Designing a minibinder against alanine–tRNA ligase

The target is alanine–tRNA ligase from Nitrososphaerota incertae sedis, possibly just one domain of it.

Target sequence: MLSKTGEDAKKKVKQIVKRTAESSAKSAIAQAKILGRVKLFITVEEELDDEYHIAVGEQAVNLDKSLIYCALIIKNGSIRIVAFSGIDAVNTKKAGDLVKDVAKILGGSGGGKDTFGQGGGKDMLKIKDALLAAEQFILGK

Starting binder: SKKEEIVEYIKSLSPRDKELLKQFFKQADKEMEKKGVLPESPFLELFELIEKNPSDETVDKFLDRLEAYFEEQ

Predicted complex (target, then binder):
Amino acid sequence: MLSKTGEDAKKKVKQIVKRTAESSAKSAIAQAKILGRVKLFITVEEELDDEYHIAVGEQAVNLDKSLIYCALIIKNGSIRIVAFSGIDAVNTKKAGDLVKDVAKILGGSGGGKDTFGQGGGKDMLKIKDALLAAEQFILGK
Amino acid sequence: SKKEEIVEYIKSLSPRDKELLKQFFKQADKEMEKKGVLPESPFLELFELIEKNPSDETVDKFLDRLEAYFEEQ
């Protein structure tokens, strides 16, 4: 049981997490590239992990239902892939399908649900190719 | 003491919750830095010090950092 000062600190910590997640989600939406009826936010992440992007990505597609959120997370010489498709973006590109397609370029594998996918790869030399291909996959090319 | 309670709170977090919180602290520090707000000690640094070797001084700095974050809003 925390004292009053301990309860205040815990509350402030929770508020920082909430504000930072909202700010990050809104930033992703603002940076997203319009691809027809959907928006794509795709990023290469070198500092933050997949758990962070799962939390932010879920919030981002809930704030903007037309968003597709994709993070390529570099750790220890390999790449993890996390993606979300907002409910209004699923008919354009399912998150699991995007991850599978992107992972294949990166020499790996992936999959998932309509709204959420995960995967990975090891081909660090193909990251730029994967970024460009993600746009083409969503445009249906 | 109140400071011991804050240390206990941080140490009671699951490994997953600790790591996720560190990621958000890292991002919060970056956002403050982009706004030109350069705190004496970043959130992540203070959190990691409390995990490894807590002291009254480190906890006080952490509380001060929390207060400063909200005063800048």

All structures and binding effects here are computed, not measured.

Step 1 is K26Y/Q73W, with the starting binder as the reference. The binder's Lys26, in helix 2, grazes target Glu47 and Leu48, and its terminal Gln73 just reaches target Arg19. The variant is far less likely to bind, by the model, and is dropped. No reliable complex emerges. Losing a positive charge near Glu47 may hurt, but the two changes cannot be separated.

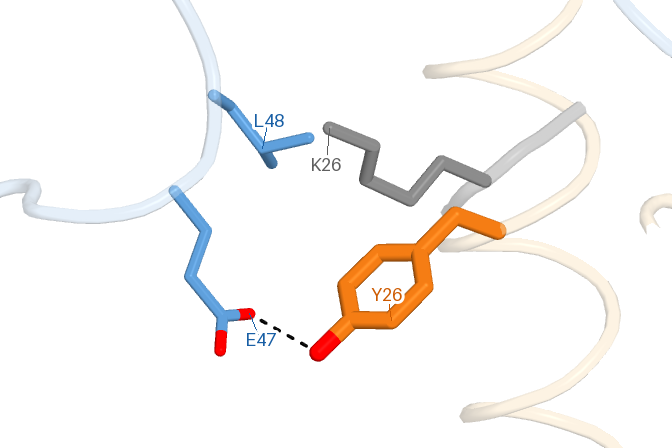
K26Y near target Glu47 and Leu48, with the old side chain gray, the new one orange and target residues blue. Here and below, any dashes link polar atoms that lie close in one sampled model; the text goes by what most predictions agree on, which may be fewer bonds.

Step 2 is K2A, shortening a helix 1 lysine that rests on target Thr5. This design is predicted to bind more tightly and becomes the reference. Ala2 still meets Thr5, but the binder shifts: its Ile6 gains target Gly6, its Pro15 reaches target Glu51, and its Arg16 trades a salt bridge with Glu51 for contact with target Ala55. A methyl group seems sufficient here and may let the helices settle differently.

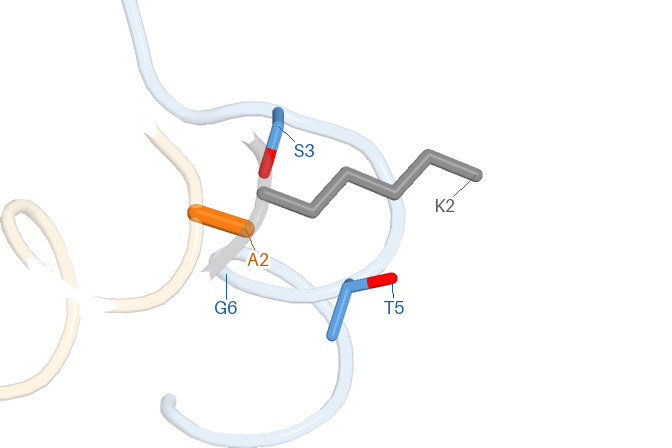
K2A beside target Ser3, Thr5 and Gly6.

Step 3 is E5Q/D17K. Binder Glu5, in helix 1, touches target Leu2 and hydrogen-bonds to Ser3, including its backbone, while binder Asp17, in helix 2, lies against target Val17. Predicted binding is much weaker, so the reference stays. The model cannot place the variant with confidence. Both changes make the binder more positive, which might suit this lysine-rich stretch of the target poorly.

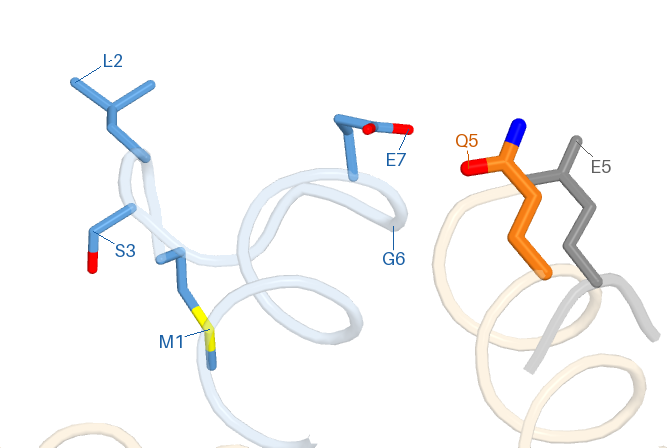
E5Q with target Leu2, Ser3, Gly6 and Glu7.

Step 4, L13W, enlarges a binder loop residue that only brushes target Val13. The model rates it less likely to bind, and it is not kept. Trp13 finds no lasting partner, binder Asp17 leaves target Val17, and binder Arg16 returns to target Glu51. The bulky ring probably disturbs the fit without adding anything to the interface.

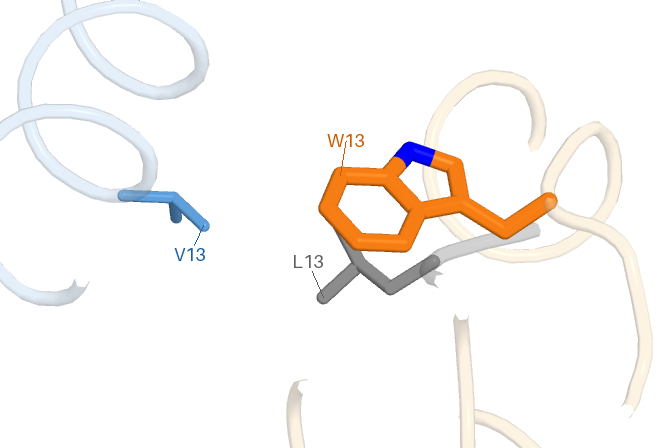
L13W next to target Val13.

Step 5 is I6S/D17L/L66F. Binder Ile6, in helix 1, sits on target Gly6 and Ala9, Asp17 on target Val17, and Leu66, in helix 4, on target Lys12. Binding becomes far less likely, by the model, and all three are discarded. There is no dependable structure to inspect. Serine would give up nonpolar contact with the target helix, though either other change could also be responsible.

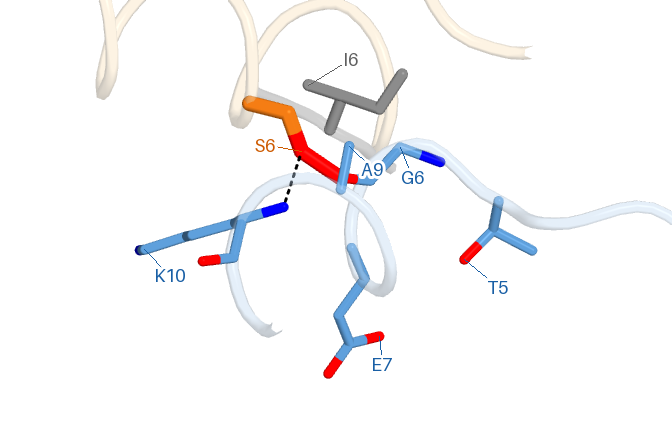
I6S facing target Thr5, Gly6, Ala9 and Lys10.

Step 6 is D17M/L21I/Y69W. Besides Asp17 on target Val17, this involves binder Leu21, which spans target Val13, Ile16 and Val17 from helix 2, and binder Tyr69, which meets Ile16 from helix 4. The combination is predicted to bind far more weakly and is set aside. In a shifted pose, Met17 adds target Leu48 and Tyr52, and Trp69 adds target Arg19, but Ile21 keeps only Ile16. Isoleucine branches closer to the backbone and may cover this hydrophobic patch less well, a loss that new contacts elsewhere need not repay.

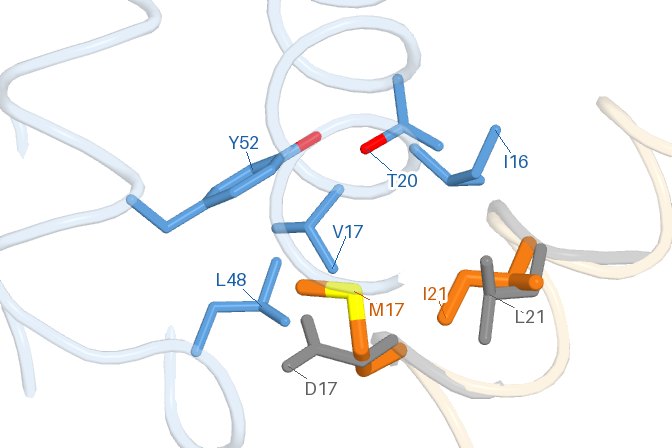
L21I and D17M with target Ile16, Val17, Leu48 and Tyr52, the old binder overlaid on the new pose.

Step 7 is E19K/P39I. Binder Glu19, in helix 2, touches target Tyr52 and Asp49, hydrogen-bonding to the latter's backbone despite their like charges. Pro39 lies in a binder loop with no regular target contact. By the model, this pair is much less likely to bind, and the reference holds. No convincing pose is found. Reversing the charge near Asp49 looks attractive on paper, but any benefit could be masked if the loop needs its proline.

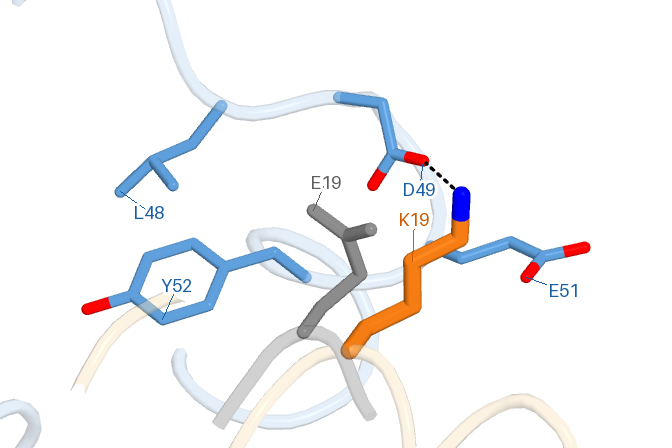
E19K among target Leu48, Asp49, Glu51 and Tyr52.

Step 8 is Y9E/L21F/K26H. Binder Tyr9, in helix 1, lies across target Lys10 and Val13, Leu21 covers the hydrophobic patch, and Lys26 now forms a salt bridge with target Glu47. The prediction is far weaker binding, so none is retained. The binder's placement is uncertain. Altering an aromatic contact, a fitted leucine and an ion pair together plausibly removes too much support.

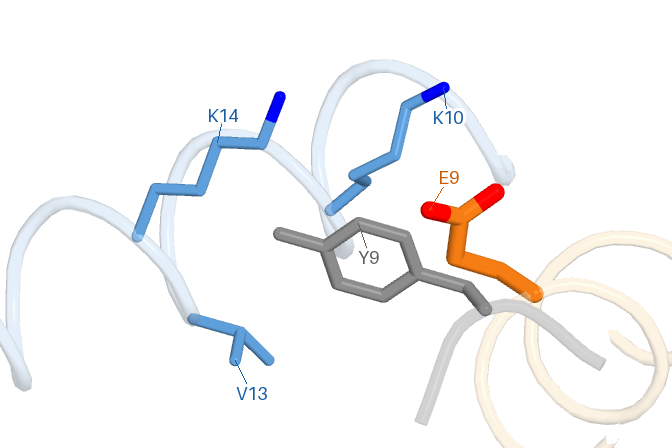
Y9E near target Lys10, Val13 and Lys14.

Step 9 is I6L/T58I. Binder Ile6 contacts target Gly6 and Ala9, whereas Thr58, in helix 4, has no consistent partner on the target. The variant is predicted to bind more weakly and is left behind. Leu6 holds only Ala9, and as the binder moves, its Glu5 lets go of target Leu2 and Ser3. Isoleucine's shape may fit these small residues better, although an indirect effect of T58I is possible.

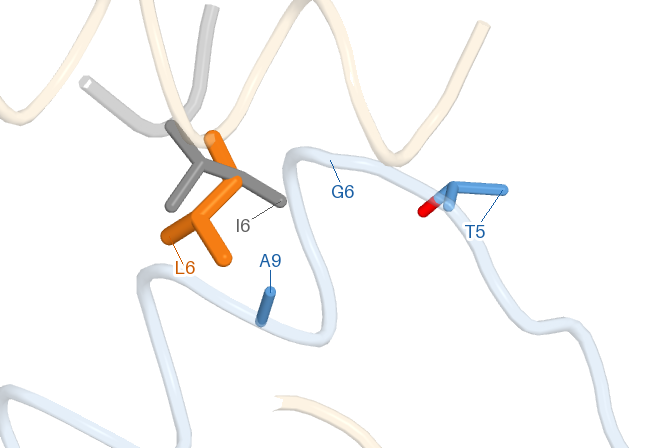
I6L against target Thr5, Gly6 and Ala9.

Step 10, F70S, replaces a helix 4 ring that covers target Lys12, Gln15 and Ile16. This alone makes the design far less likely to bind, by the model, so Phe70 stays. Ser70 only skims Lys12 and Gln15, and the pose shifts. The likely reason is lost burial: phenylalanine can shield Ile16 and the aliphatic parts of its polar neighbours, which a small hydroxyl side chain cannot.

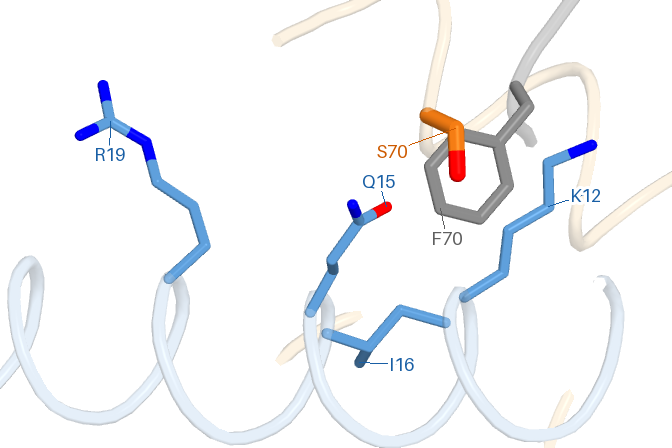
F70S with target Lys12, Gln15, Ile16 and Arg19.

Step 11 is Y9F/F70L, removing the hydroxyl from the ring on target Lys10 and Val13 and replacing the ring on target Lys12, Gln15 and Ile16. Much weaker binding is predicted, and neither change survives. Phe9 loses Val13 in a shifted pose, while Leu70 keeps its partners and adds a hydrogen bond from its backbone to target Arg19. These contacts do not readily explain so large a drop.

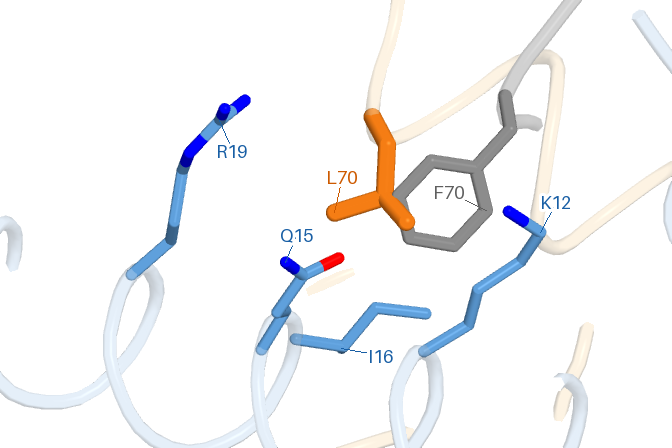
F70L beside target Lys12, Gln15, Ile16 and Arg19.

Step 12 is L20V. From binder helix 2, Leu20 reaches target Val17, Thr20 and Ala21 on one helix and Tyr52 on another. The model finds the valine version far less likely to bind, so leucine remains. The binder repositions, and Val20 touches only target Glu51. Valine is probably too short to bridge the two helices, even though it is also hydrophobic.

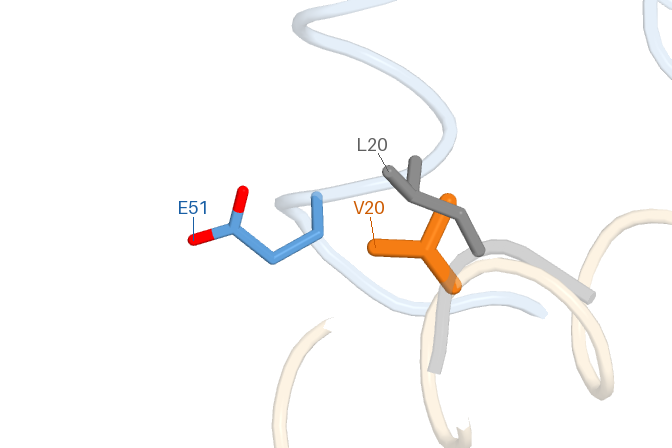
L20V and target Glu51, with the old binder superimposed on the new pose.

Step 13, L63F, alters a helix 4 residue in marginal contact with target Thr5 and Ala9. It is predicted to bind more weakly and is not adopted. Phe63 does engage target Lys4 and Ala9, but the binder moves, its Glu5 loses target Leu2 and Ser3, and its Arg16 again pairs with target Glu51. Making room for the ring may cost more than the added contact returns.

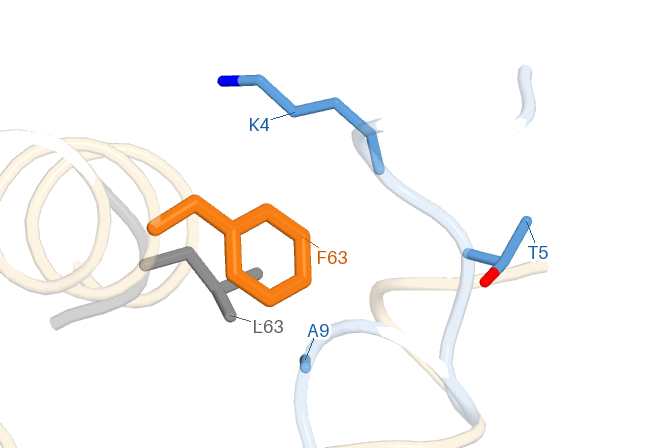
L63F near target Lys4, Thr5 and Ala9.

Step 14 is F24E/L66M. Binder Phe24, in helix 2, rests on target Ile16 and Thr20, and Leu66 on target Lys12. The result is much less likely to bind, by the model, leaving the reference unchanged. Glu24 keeps the same neighbours, and Met66 adds target Ala9, Val13 and Ile16. A carboxylate pressed against a nonpolar side chain is the natural suspect, since stripping away its water is costly, but it is not tested alone.

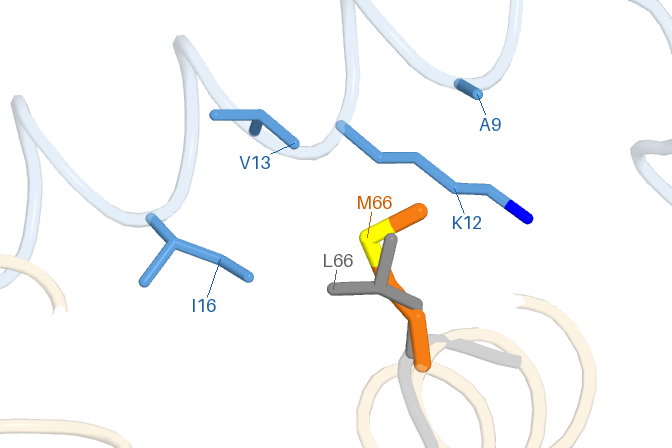
L66M among target Ala9, Lys12, Val13 and Ile16.

Step 15 is E19G/Q23Y, both in binder helix 2. Glu19 sits against target Asp49 and Tyr52, and Gln23 touches target Thr20, Leu48 and Tyr52. Tighter binding is predicted, making this the new reference. Gly19 hardly reaches Tyr52, while Tyr23 keeps the glutamine's partners. Binder Arg16 gains target Ile54 and a salt bridge to Glu58, and binder Leu20 exchanges target Val17 for Ala55. Relief of repulsion from Asp49 and a broader aromatic surface could both contribute. Lysine at position 19 also removes the acid, yet features in a losing pair, so charge relief is no guarantee.

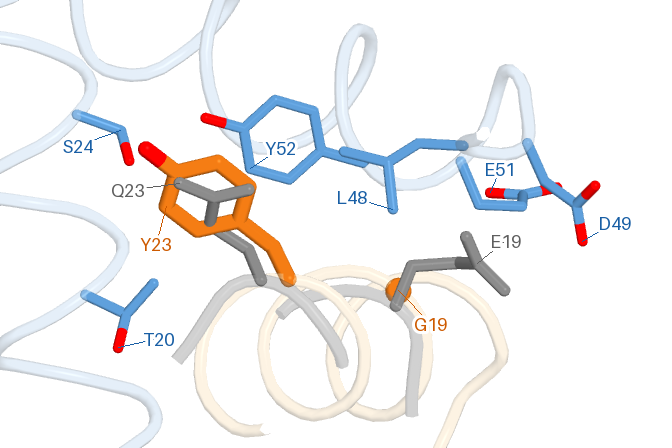
Q23Y and E19G with target Thr20, Leu48, Asp49 and Tyr52.

Step 16, E33K, reverses the charge of a helix 2 residue with no persistent target contact. Predicted binding is essentially unchanged, and the reference is kept. Lys33 finds no partner either, presumably because it lies too far from the target to matter.

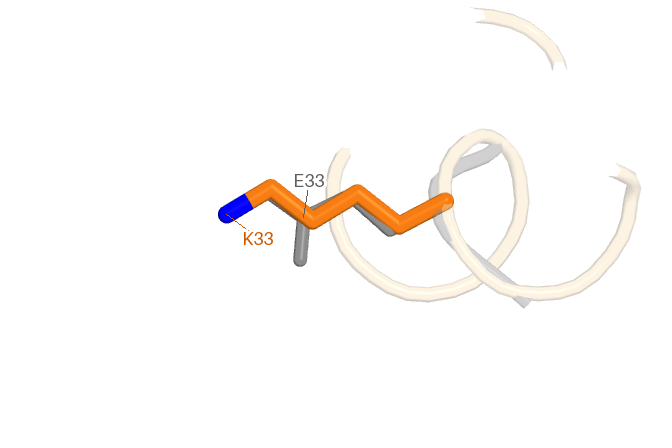
E33K, with no target residue near enough to show.

Step 17 is E5Y/D17E/L66K. Binder Glu5 still holds target Leu2 and Ser3, Asp17 meets target Val17, and Leu66 meets target Lys12. By the model, binding is far less likely, and the set is rejected. Tyr5 touches only target Gly6, Glu17 stays on Val17, and Lys66 loses steady contact. Binder Ile6 also comes away from target Gly6 and Ala9. Repulsion between Lys66 and target Lys12 may contribute, as may a looser fit of helix 1.

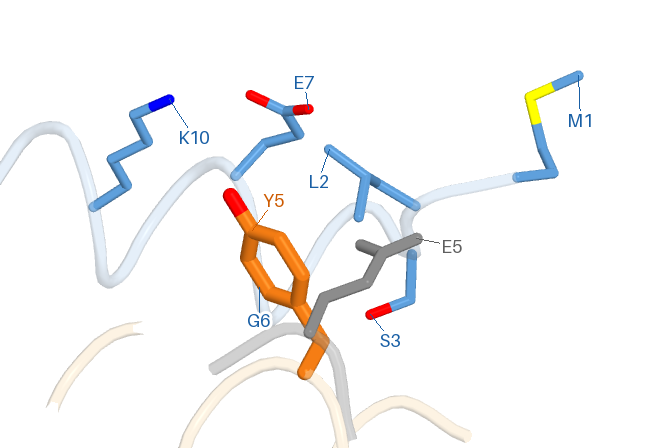
E5Y near target Leu2, Ser3, Gly6 and Lys10.

Step 18 is E5M/R16D/K22Y. Binder Glu5 hydrogen-bonds to target Ser3. In helix 2, Arg16 lies on target Ile54 and Ala55 and pairs with Glu58, while Lys22 lightly touches target Asp49. This variant is predicted to bind much more weakly and goes no further. The model settles on no trustworthy arrangement. Aspartate at position 16 would face an acidic target helix, so repulsion is a reasonable guess.

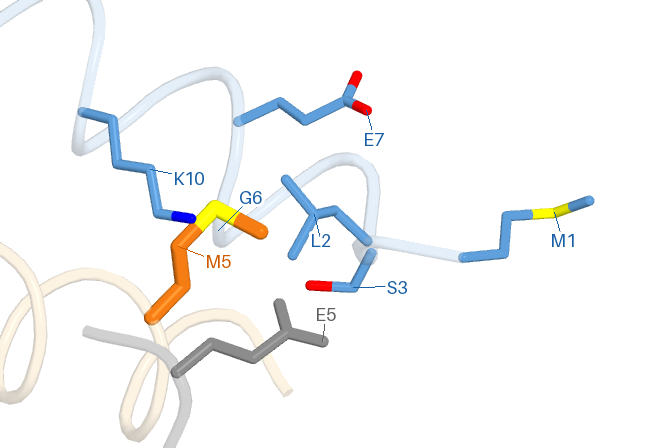
E5M with target Leu2, Ser3, Gly6 and Lys10, the variant placed in the earlier design's pose.

Step 19 is R16Q/A28V/I50V. Binder Arg16 contacts target Ile54, Ala55 and Glu58, whereas Ala28 in helix 2 and Ile50 in helix 3 have no stable target contacts. The design is more likely to bind, by the model, and takes over as the reference. Gln16 keeps Ile54 and Ala55 without the salt bridge. Binder Ile6 gains target Lys10, and binder Glu5 releases target Leu2 and Ser3, so neither that salt bridge nor the Glu5 hydrogen bonds appear essential. The valines might adjust the binder's own packing, but the contacts do not show which change helps.

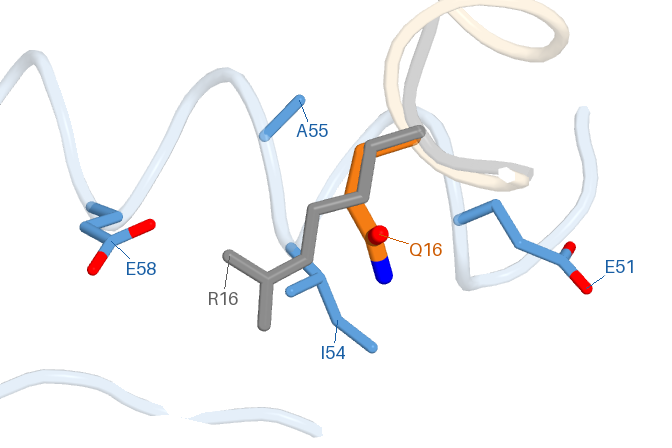
R16Q facing target Glu51, Ile54, Ala55 and Glu58.

The best design overall carries K2A/R16Q/E19G/Q23Y/A28V/I50V. It is predicted to bind far more tightly than the starting binder, with a confidently modelled interface.

Final binder: SAKEEIVEYIKSLSPQDKGLLKYFFKQVDKEMEKKGVLPESPFLELFELVEKNPSDETVDKFLDRLEAYFEEQ

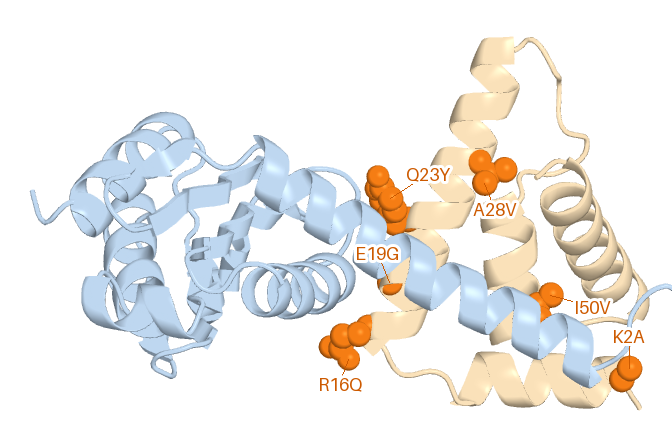
The final complex, with the target pale blue, the binder pale orange and side chains that differ from the start as orange spheres.

What the predictions favor, above all, is well-fitted nonpolar cover along the target helix from Ala9 to Ala21. The clearest evidence, from single changes, supports a leucine at binder position 20, long enough to reach across to target Tyr52, and a large hydrophobic side chain at position 70, where phenylalanine does best among those tried. Combined changes suggest keeping binder Ile6, Tyr9, Leu21, Phe24 and Leu66 as well, and every variant that replaces binder Asp17 fares poorly, though always alongside other changes.

Around that core, the predictions favor a small residue at binder position 2, glycine at 19 together with tyrosine at 23, and a side chain at 16 that reaches target Ile54 and Ala55 without a negative charge. In the final model, binder Lys26 and Lys30 pair with target Glu47, and binder Glu67 with target Lys4. The predictions argue against shortening the hydrophobic anchors, introducing charges at the nonpolar contact positions, or adding large rings at binder positions 13 and 63. Extra contacts count for little if they pull the binder out of its favored fit.